# Designing a minibinder against a Flavobacteriales single-stranded DNA-binding protein

Target, single-stranded DNA-binding protein from Flavobacteriales: MAGSINKVILVGNLGKDPELLNFENGGSILKFAIATSENYLDKEGFKKEKTEWHNIVFRSPKMIEIGQKYLKKGDKIYVEGKIRSSQWVDNNNQNRYSFEIAADSMTMLGSKHNNFQKNETQDVKDSAKDDLPF

Starting binder: QSLKQRNYNFVMARIEKYGDSLDGYSPTLKRIIRDARKEGMSYDDQEMVYTIAWNFFMEKLAAASQ

Predicted starting complex, target first:
Amino acid sequence: MAGSINKVILVGNLGKDPELLNFENGGSILKFAIATSENYLDKEGFKKEKTEWHNIVFRSPKMIEIGQKYLKKGDKIYVEGKIRSSQWVDNNNQNRYSFEIAADSMTMLGSKHNNFQKNETQDVKDSAKDDLPF
Amino acid sequence: QSLKQRNYNFVMARIEKYGDSLDGYSPTLKRIIRDARKEGMSYDDQEMVYTIAWNFFMEKLAAASQ
Repeated sequence: MAGSINKVILVGNLGKDPELLNFENGGSILKFAIATSENYLDKEGFKKEKTEWHNIVFRSPKMIEIGQKYLKKGDKIYVEGKIRSSQWVDNNNQNRYSFEIAADSMTMLGSKHNNFQKNETQDVKDSAKDDLPF
Repeated sequence: QSLKQRNYNFVMARIEKYGDSLDGYSPTLKRIIRDARKEGMSYDDQEMVYTIAWNFFMEKLAAASQ
């Protein structure tokens, strides 16, 4: 076997509640997106923000159970996994690609308090103030 | 029309039919998979259909968060 490394490590916030897909043969996947953000100053000194979205998939039954039970929109999580790609063709005959992180471990880093006031987002505020993905 | 393009067209027709809103994306995803199963698609094609549909809503989510 040639030595290679396929490893992705991310810390970010969920953009929506996870989606469970059950296959009729008894298998399942849990899928969600997390956002990572970077603040920087542009050449003119103005504050800018760059947000990237990452597709996360849980395939292990244990991780699916924990993710479905505990992960909600806005939660902050650490994940490790492998990047994998999918390819299809659109109606303009163009190749389309998406990438996902097949996660093999995760750690919850915090969730919003239901009792805590949330000031930065709309009628449902579930993020901590320093974790404002939406 | 290739199988990869058939799967794309299948998804896009259902997004048009069932709705493209981010707030309603979960029911739409489930309906698309239900329809793929009813069409007798293989599990690989069902997973591809799900991936295409998921990517559509992820791109919409990314645009909304910019």

Every structure and effect on binding described here is a computed prediction, and none has been measured.

## Step 1

Q: Is there any binding benefit from changing the binder's methionine 58 to tryptophan?

A: None. It is predicted to be a large liability. Met58, in helix 3, rests against the target's Ala33 and Trp53, whereas the variant cannot be placed reliably on the target. A rigid double ring probably does not fit where flexible methionine does. The starting design remains the reference, the best design so far.

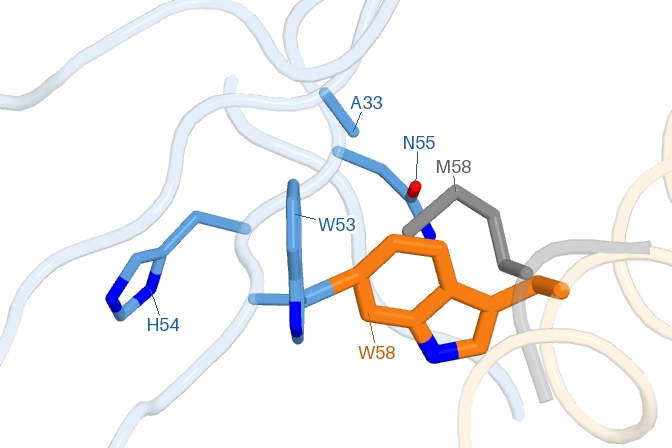
Methionine 58 to tryptophan near the target's Ala33, Trp53, His54 and Asn55, with the old side chain gray, the new one orange and target residues blue. Here and below, any dashes link polar atoms that lie close in one sampled model; only those that persist from model to model count as bonds in the text.

## Step 2

Q: Is the asparagine 9 to glutamine variant worth synthesizing for tighter binding?

A: Likely yes, as predicted binding improves. In helix 1, Asn9 only grazes the target's loop residue Asn91. Glutamine, one carbon longer, hydrogen bonds to it, so reach may be what matters. The binder's Tyr43 also gains a hydrogen bond to the target's Asn25 backbone, although binder Glu47 now lies near the like-charged target Glu100. This variant becomes the reference.

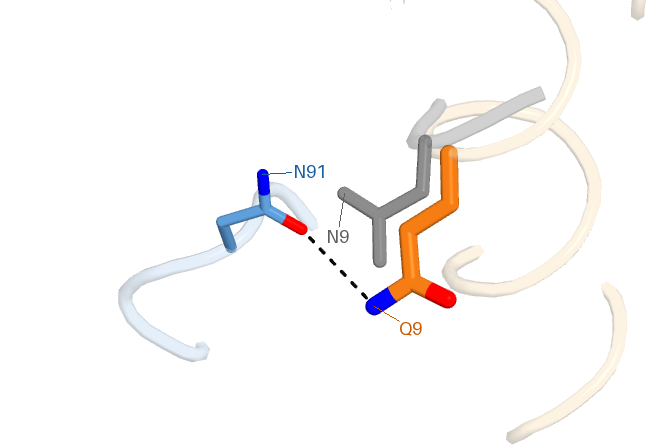
Asparagine 9 to glutamine beside the target's Asn91.

## Step 3

Q: Is changing both tyrosine 50 and tryptophan 54 to arginine bad news for binding?

A: Yes, the prediction is very bad news. In the reference, these helix 3 rings cover target strands: Tyr50 lies on Leu21, Ile29 and Lys31, while Trp54 lies on Glu19, Lys31 and Phe32 and hydrogen bonds to Asn55. The variant has no dependable binding mode. Positive charges probably suit this partly greasy patch around a lysine poorly, though neither substitution can be blamed individually. Both are dropped.

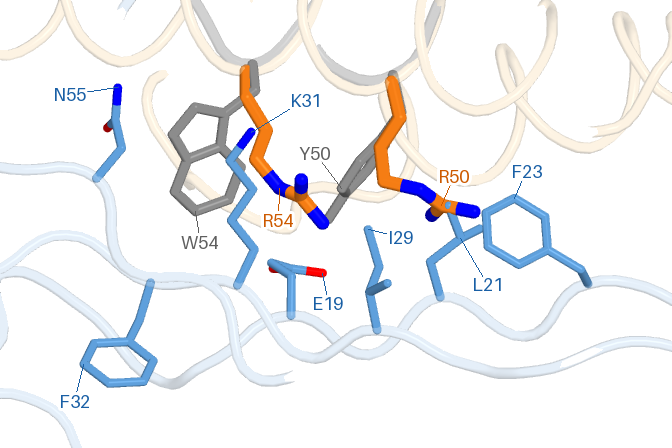
Tyrosine 50 and tryptophan 54 to arginine, overlaid on the earlier pose near the target's Leu21, Ile29, Lys31 and Phe32.

## Step 4

Q: Weaker or stronger: the binder with tyrosine 50 to phenylalanine and alanine 62 to arginine?

A: Stronger, by prediction. Phe50 keeps tyrosine's contacts with the target's Leu21, Ile29 and Lys31, suggesting that the hydroxyl is dispensable. Farther along helix 3, Ala62 hardly reaches the target's Trp53, but Arg62 lies against it and hydrogen bonds to its backbone. That is a plausible source of the gain, although the pair is not tested separately. Both enter the reference.

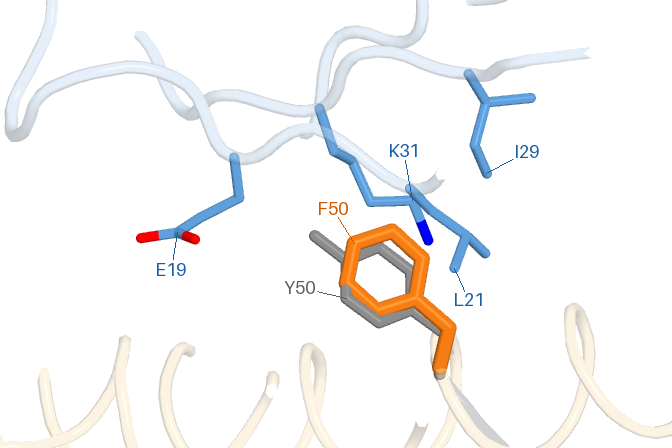
Tyrosine 50 to phenylalanine among the target's Glu19, Leu21, Ile29 and Lys31.

## Step 5

Q: Does glutamine 9 to lysine hurt binding?

A: No, predicted binding is essentially unchanged. Lys9 leans against the target's Asn91 without the hydrogen bond that Gln9 makes. A polar side chain long enough to reach this loop may be sufficient. The reference keeps Gln9.

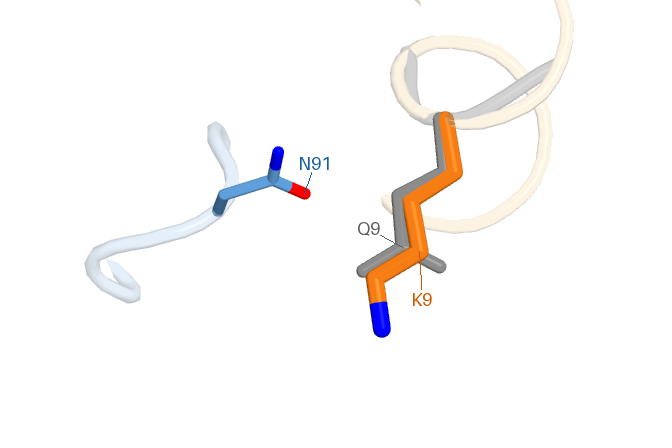
Glutamine 9 to lysine beside the target's Asn91.

## Step 6

Q: Any binding benefit from arginine 37 to glutamine?

A: No benefit and no harm are predicted. From helix 2, either side chain hydrogen bonds to the backbone of the target's Asn22. The position seems to need a hydrogen bond donor more than a positive charge. Arg37 stays.

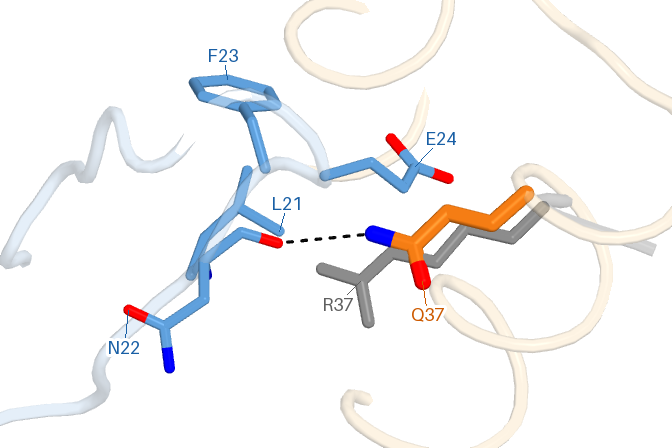
Arginine 37 to glutamine near the target's Leu21, Asn22, Phe23 and Glu24.

## Step 7

Q: Is a variant with lysine 4 to arginine and glutamate 59 to lysine worth synthesizing?

A: No, it is expected to bind worse. In helix 1, Arg4 still touches the target's Gln87 and Trp88 and adds Val89, but lacks the hydrogen bond from Lys4 to Gln87. In helix 3, reversing the charge at position 59 removes a salt bridge to the target's Arg96 and leaves no lasting contact. Either loss could be responsible, and neither substitution is kept.

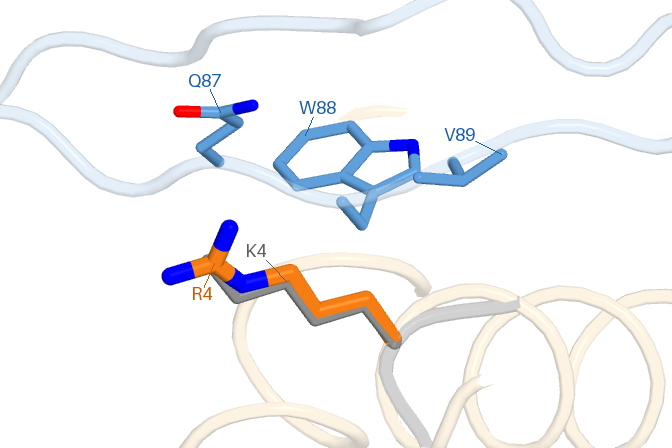
Lysine 4 to arginine beside the target's Gln87, Trp88 and Val89.

## Step 8

Q: Is lysine 4 to methionine bad news for binding?

A: Yes, predicted binding falls. Met4 sits against the target's Trp88 and Val89 but loses Gln87, to which its nonpolar tip cannot donate a hydrogen bond. Both replacements for Lys4 give up that bond, suggesting that it is worth more than added nonpolar contact. Lys4 stays.

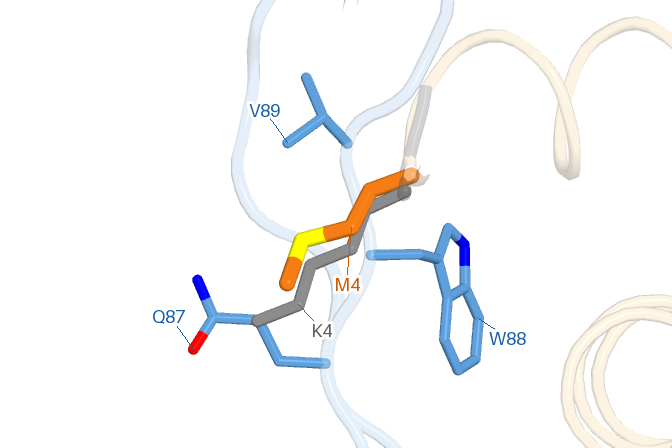
Lysine 4 to methionine beside the target's Gln87, Trp88 and Val89.

## Step 9

Q: Weaker or stronger: the binder with isoleucine 52 to histidine?

A: Weaker, according to the prediction. Both residues reach from helix 3 to the target's Trp88, but in the variant the binder's Lys4 loses its hold on the target's Gln87 and Trp88. The polar ring may disturb how the helices meet this strand, and a new hydrogen bond from binder Asn55 to target Ser98 does not appear to compensate. Ile52 is retained.

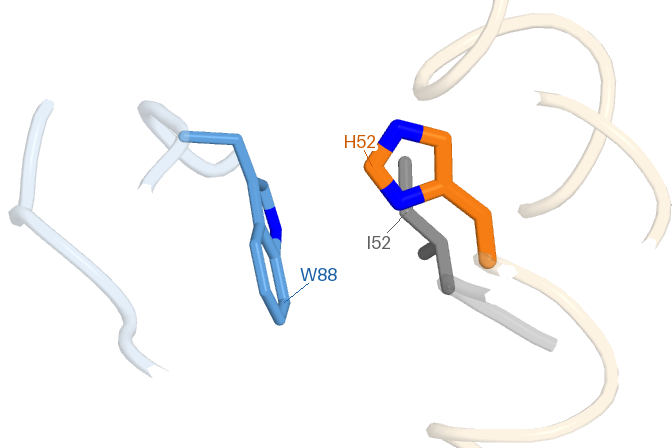
Isoleucine 52 to histidine against the target's Trp88.

## Step 10

Q: Does lysine 30 to alanine hurt binding?

A: Yes, it is predicted to. Lys30, in helix 2, only brushes the target's Glu19, and alanine makes no lasting contact. The binder's Met58 also slips off the target's Ala33, Trp53 and Asn55. Losing a positive charge near a glutamate may matter, but the local contacts do not explain that distant change. Lys30 stays.

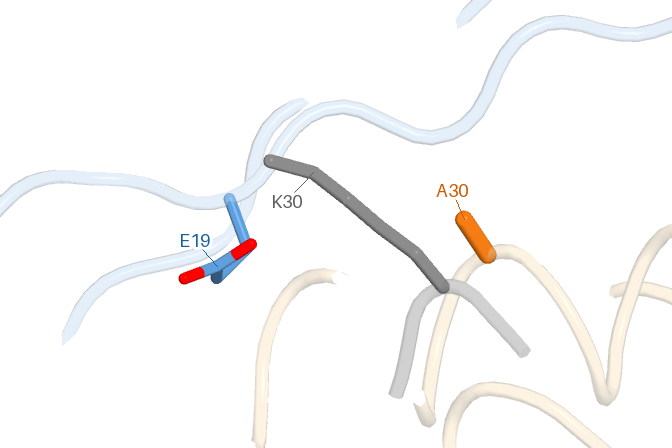
Lysine 30 to alanine near the target's Glu19.

## Step 11

Q: Any binding benefit from tyrosine 8 to glutamine?

A: None. It is a major predicted liability. Tyr8, in helix 1, spreads across the target's Trp88, Val89, Asp90 and Asn91, and with glutamine no convincing complex emerges. A narrow polar chain probably cannot replace the ring's broad, flat surface. The reference keeps Tyr8.

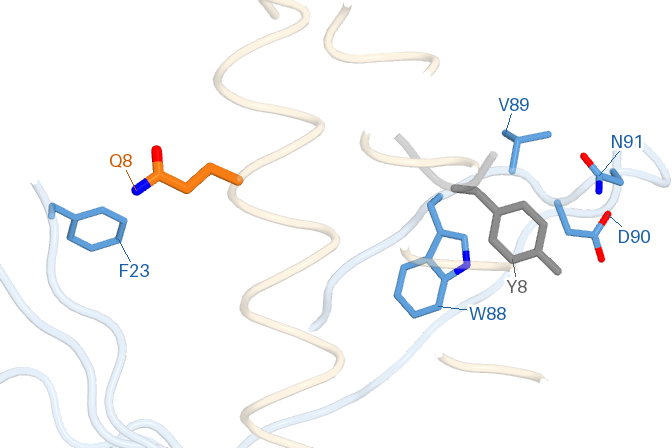
Tyrosine 8 to glutamine, overlaid on the earlier pose near the target's Trp88, Val89, Asp90 and Asn91.

## Step 12

Q: Is a variant with tryptophan 54 to phenylalanine and serine 65 to threonine worth synthesizing?

A: Likely yes, since it is predicted to bind better. Phe54 keeps the target's Lys31 and Phe32, gives up Glu19, and touches Asn55 without tryptophan's hydrogen bond. Near the end of helix 3, Thr65 preserves serine's hydrogen bond to the target's Trp53 and also presses against that residue, presumably through its extra methyl group. The gain comes despite losing the salt bridge from binder Glu59 to target Arg96, and cannot be credited to either substitution alone. Both join the reference.

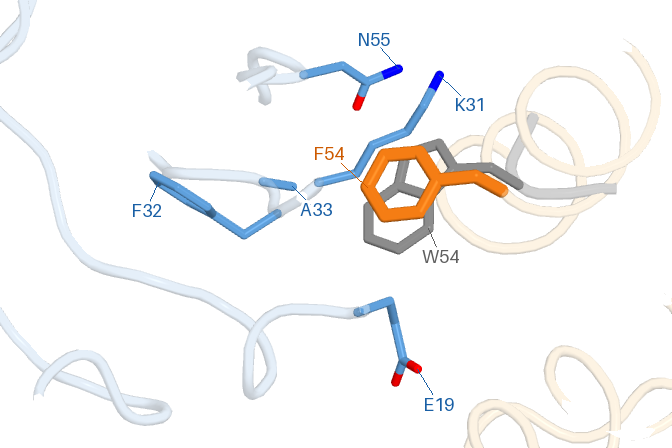
Tryptophan 54 to phenylalanine among the target's Glu19, Lys31, Phe32, Ala33 and Asn55.

## Step 13

Q: Is glutamate 47 to valine bad news for binding?

A: Yes, predicted binding drops sharply. Glu47, in helix 3, lies on the target's Ile29 and forms a salt bridge with its loop residue Arg59. With valine, the binder's position becomes uncertain. A short, branched, uncharged side chain cannot pair with arginine, which probably contributes. Glu47 stays.

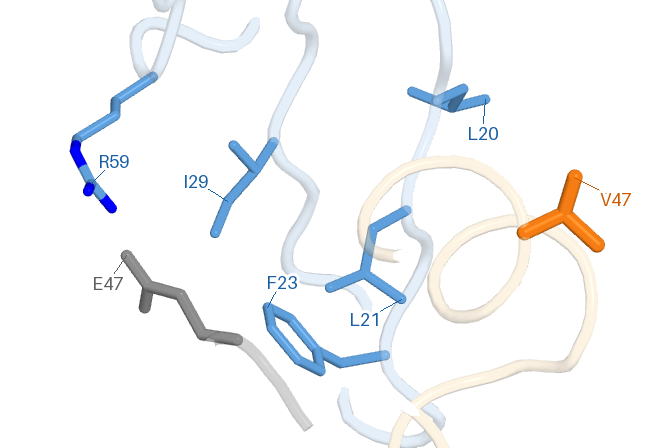
Glutamate 47 to valine, overlaid on the earlier pose near the target's Leu21, Phe23, Ile29 and Arg59.

## Step 14

Q: Weaker or stronger: the binder with glutamate 47 to tyrosine?

A: Much weaker, by prediction. Tyr47 touches the target's Ile29 and Lys31 and hydrogen bonds to its Arg59 and Glu100, so the contacts alone do not explain so large a drop. As with valine, however, the salt bridge is gone, and neutral hydrogen bonds may be a poor replacement. The reference is unchanged.

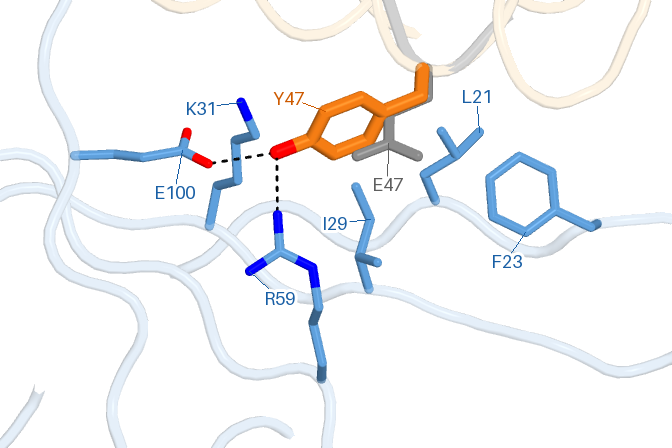
Glutamate 47 to tyrosine among the target's Ile29, Lys31, Arg59 and Glu100.

## Step 15

Q: Does combining tyrosine 8 to arginine with glutamine 46 to methionine hurt binding?

A: Yes, severely, in the prediction. Tyr8 covers the target from Trp88 to Asn91, while Gln46, in helix 3, only skims the target's Leu21 and Phe23. The variant finds no reliable placement. Losing the ring is the likelier cause, given step 11, but a role for Met46 cannot be excluded. Both are discarded.

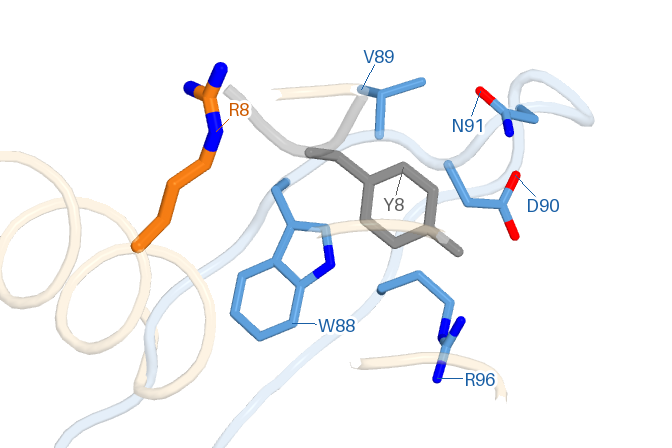
Tyrosine 8 to arginine, overlaid on the earlier pose near the target's Trp88, Asp90, Asn91 and Arg96.

## Step 16

Q: Any binding benefit from glutamine 5 to leucine together with glutamine 9 to methionine?

A: None. The predicted penalty is large. In helix 1, Gln5 touches the target's Val89 and hydrogen bonds to its Asn93 and Asp90 backbone, while Gln9 bonds to its Asn91. Neither replacement holds a contact, and the binder shifts on the target. This polar stretch probably needs polar partners, although the separate effects are unknown. Both glutamines stay.

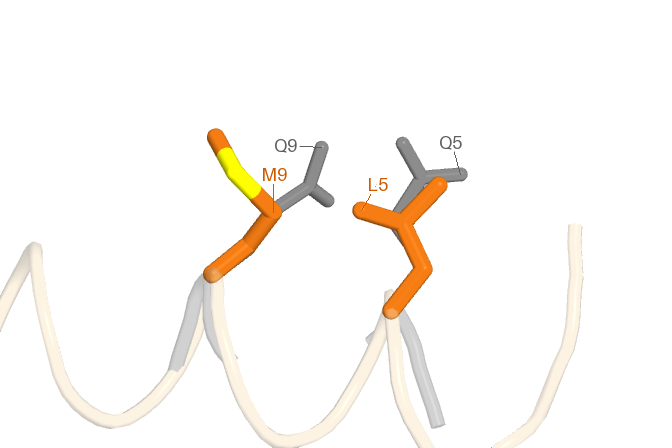
Glutamine 5 to leucine and glutamine 9 to methionine, with the old binder overlaid on the new pose and no target residue close enough to draw.

## Step 17

Q: Is the tyrosine 43 to aspartate variant worth synthesizing for tighter binding?

A: Probably not, as predicted binding looks unchanged. From helix 3, Asp43 keeps contact with the target's Phe23 and the hydrogen bond to its Asn25 backbone. It gives up the ring's packing on Asn25 but bonds to the target's Glu24 backbone, while the binder's Arg37 gains a salt bridge to Glu24. These changes may cancel out. The reference keeps Tyr43.

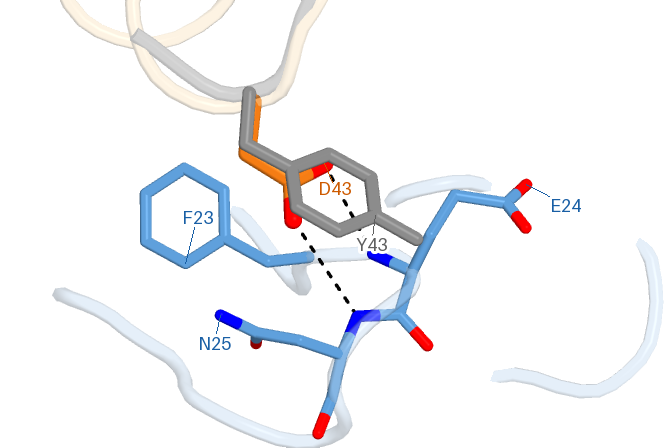
Tyrosine 43 to aspartate beside the target's Phe23, Glu24 and Asn25.

## Step 18

Q: Is glutamate 47 to alanine, together with arginine 62 to lysine, bad news for binding?

A: Yes, binding is expected to weaken. Ala47 loses the salt bridge to the target's Arg59 and only grazes its Leu21, Phe23 and Ile29. Lys62 still lies against the target's Trp53 but lacks arginine's hydrogen bond to the backbone. Either loss may contribute. The drop is smaller than with valine or tyrosine at position 47, so those may carry an additional cost of shape. Neither substitution is kept.

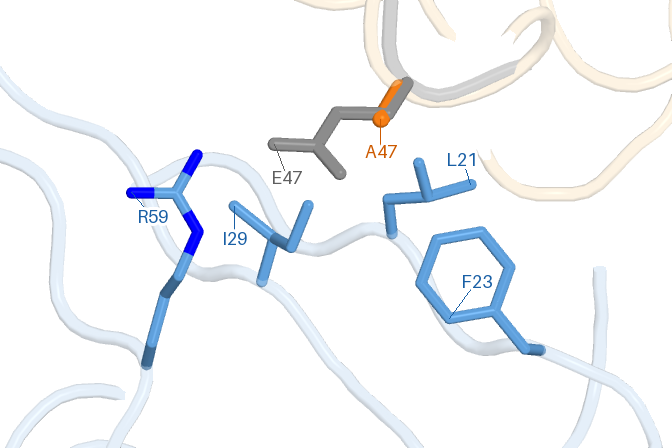
Glutamate 47 to alanine near the target's Leu21, Phe23, Ile29 and Arg59.

## The final design

The best design is the reference from step 12, which is predicted to bind far better than the start and has a confidently modelled interface. It carries asparagine 9 to glutamine, tyrosine 50 to phenylalanine, tryptophan 54 to phenylalanine, alanine 62 to arginine and serine 65 to threonine.

Final binder: QSLKQRNYQFVMARIEKYGDSLDGYSPTLKRIIRDARKEGMSYDDQEMVFTIAFNFFMEKLRAATQ

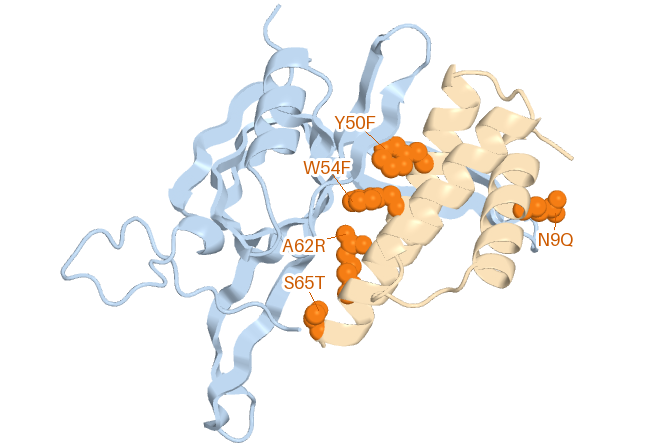
The whole final complex, with the target pale blue, the binder pale orange and side chains that differ from the start as orange spheres.

## What this target wants

In binder helix 1, the predictions favor an aromatic ring at position 8 over the target's Trp88 to Asn91, flanked by polar residues: Lys4, Gln5, and glutamine or lysine at 9. In helix 2, they favor Lys30, which forms a salt bridge with the target's Glu19 in the final model, and a hydrogen bond donor at 37.

In helix 3, they favor glutamate at 47 facing the target's Arg59, phenylalanines at 50 and 54 around its Lys31, and nonpolar Ile52 and Met58. The binder's Arg62 and Thr65 both pack against and hydrogen bond to the target's Trp53, though each was adopted as part of a pair. Position 43 accepts tyrosine or aspartate.

The predictions argue against removing the ring at 8 or the charge at 47, crowding position 58, putting histidine at 52, placing arginines at both 50 and 54, or making both 5 and 9 nonpolar.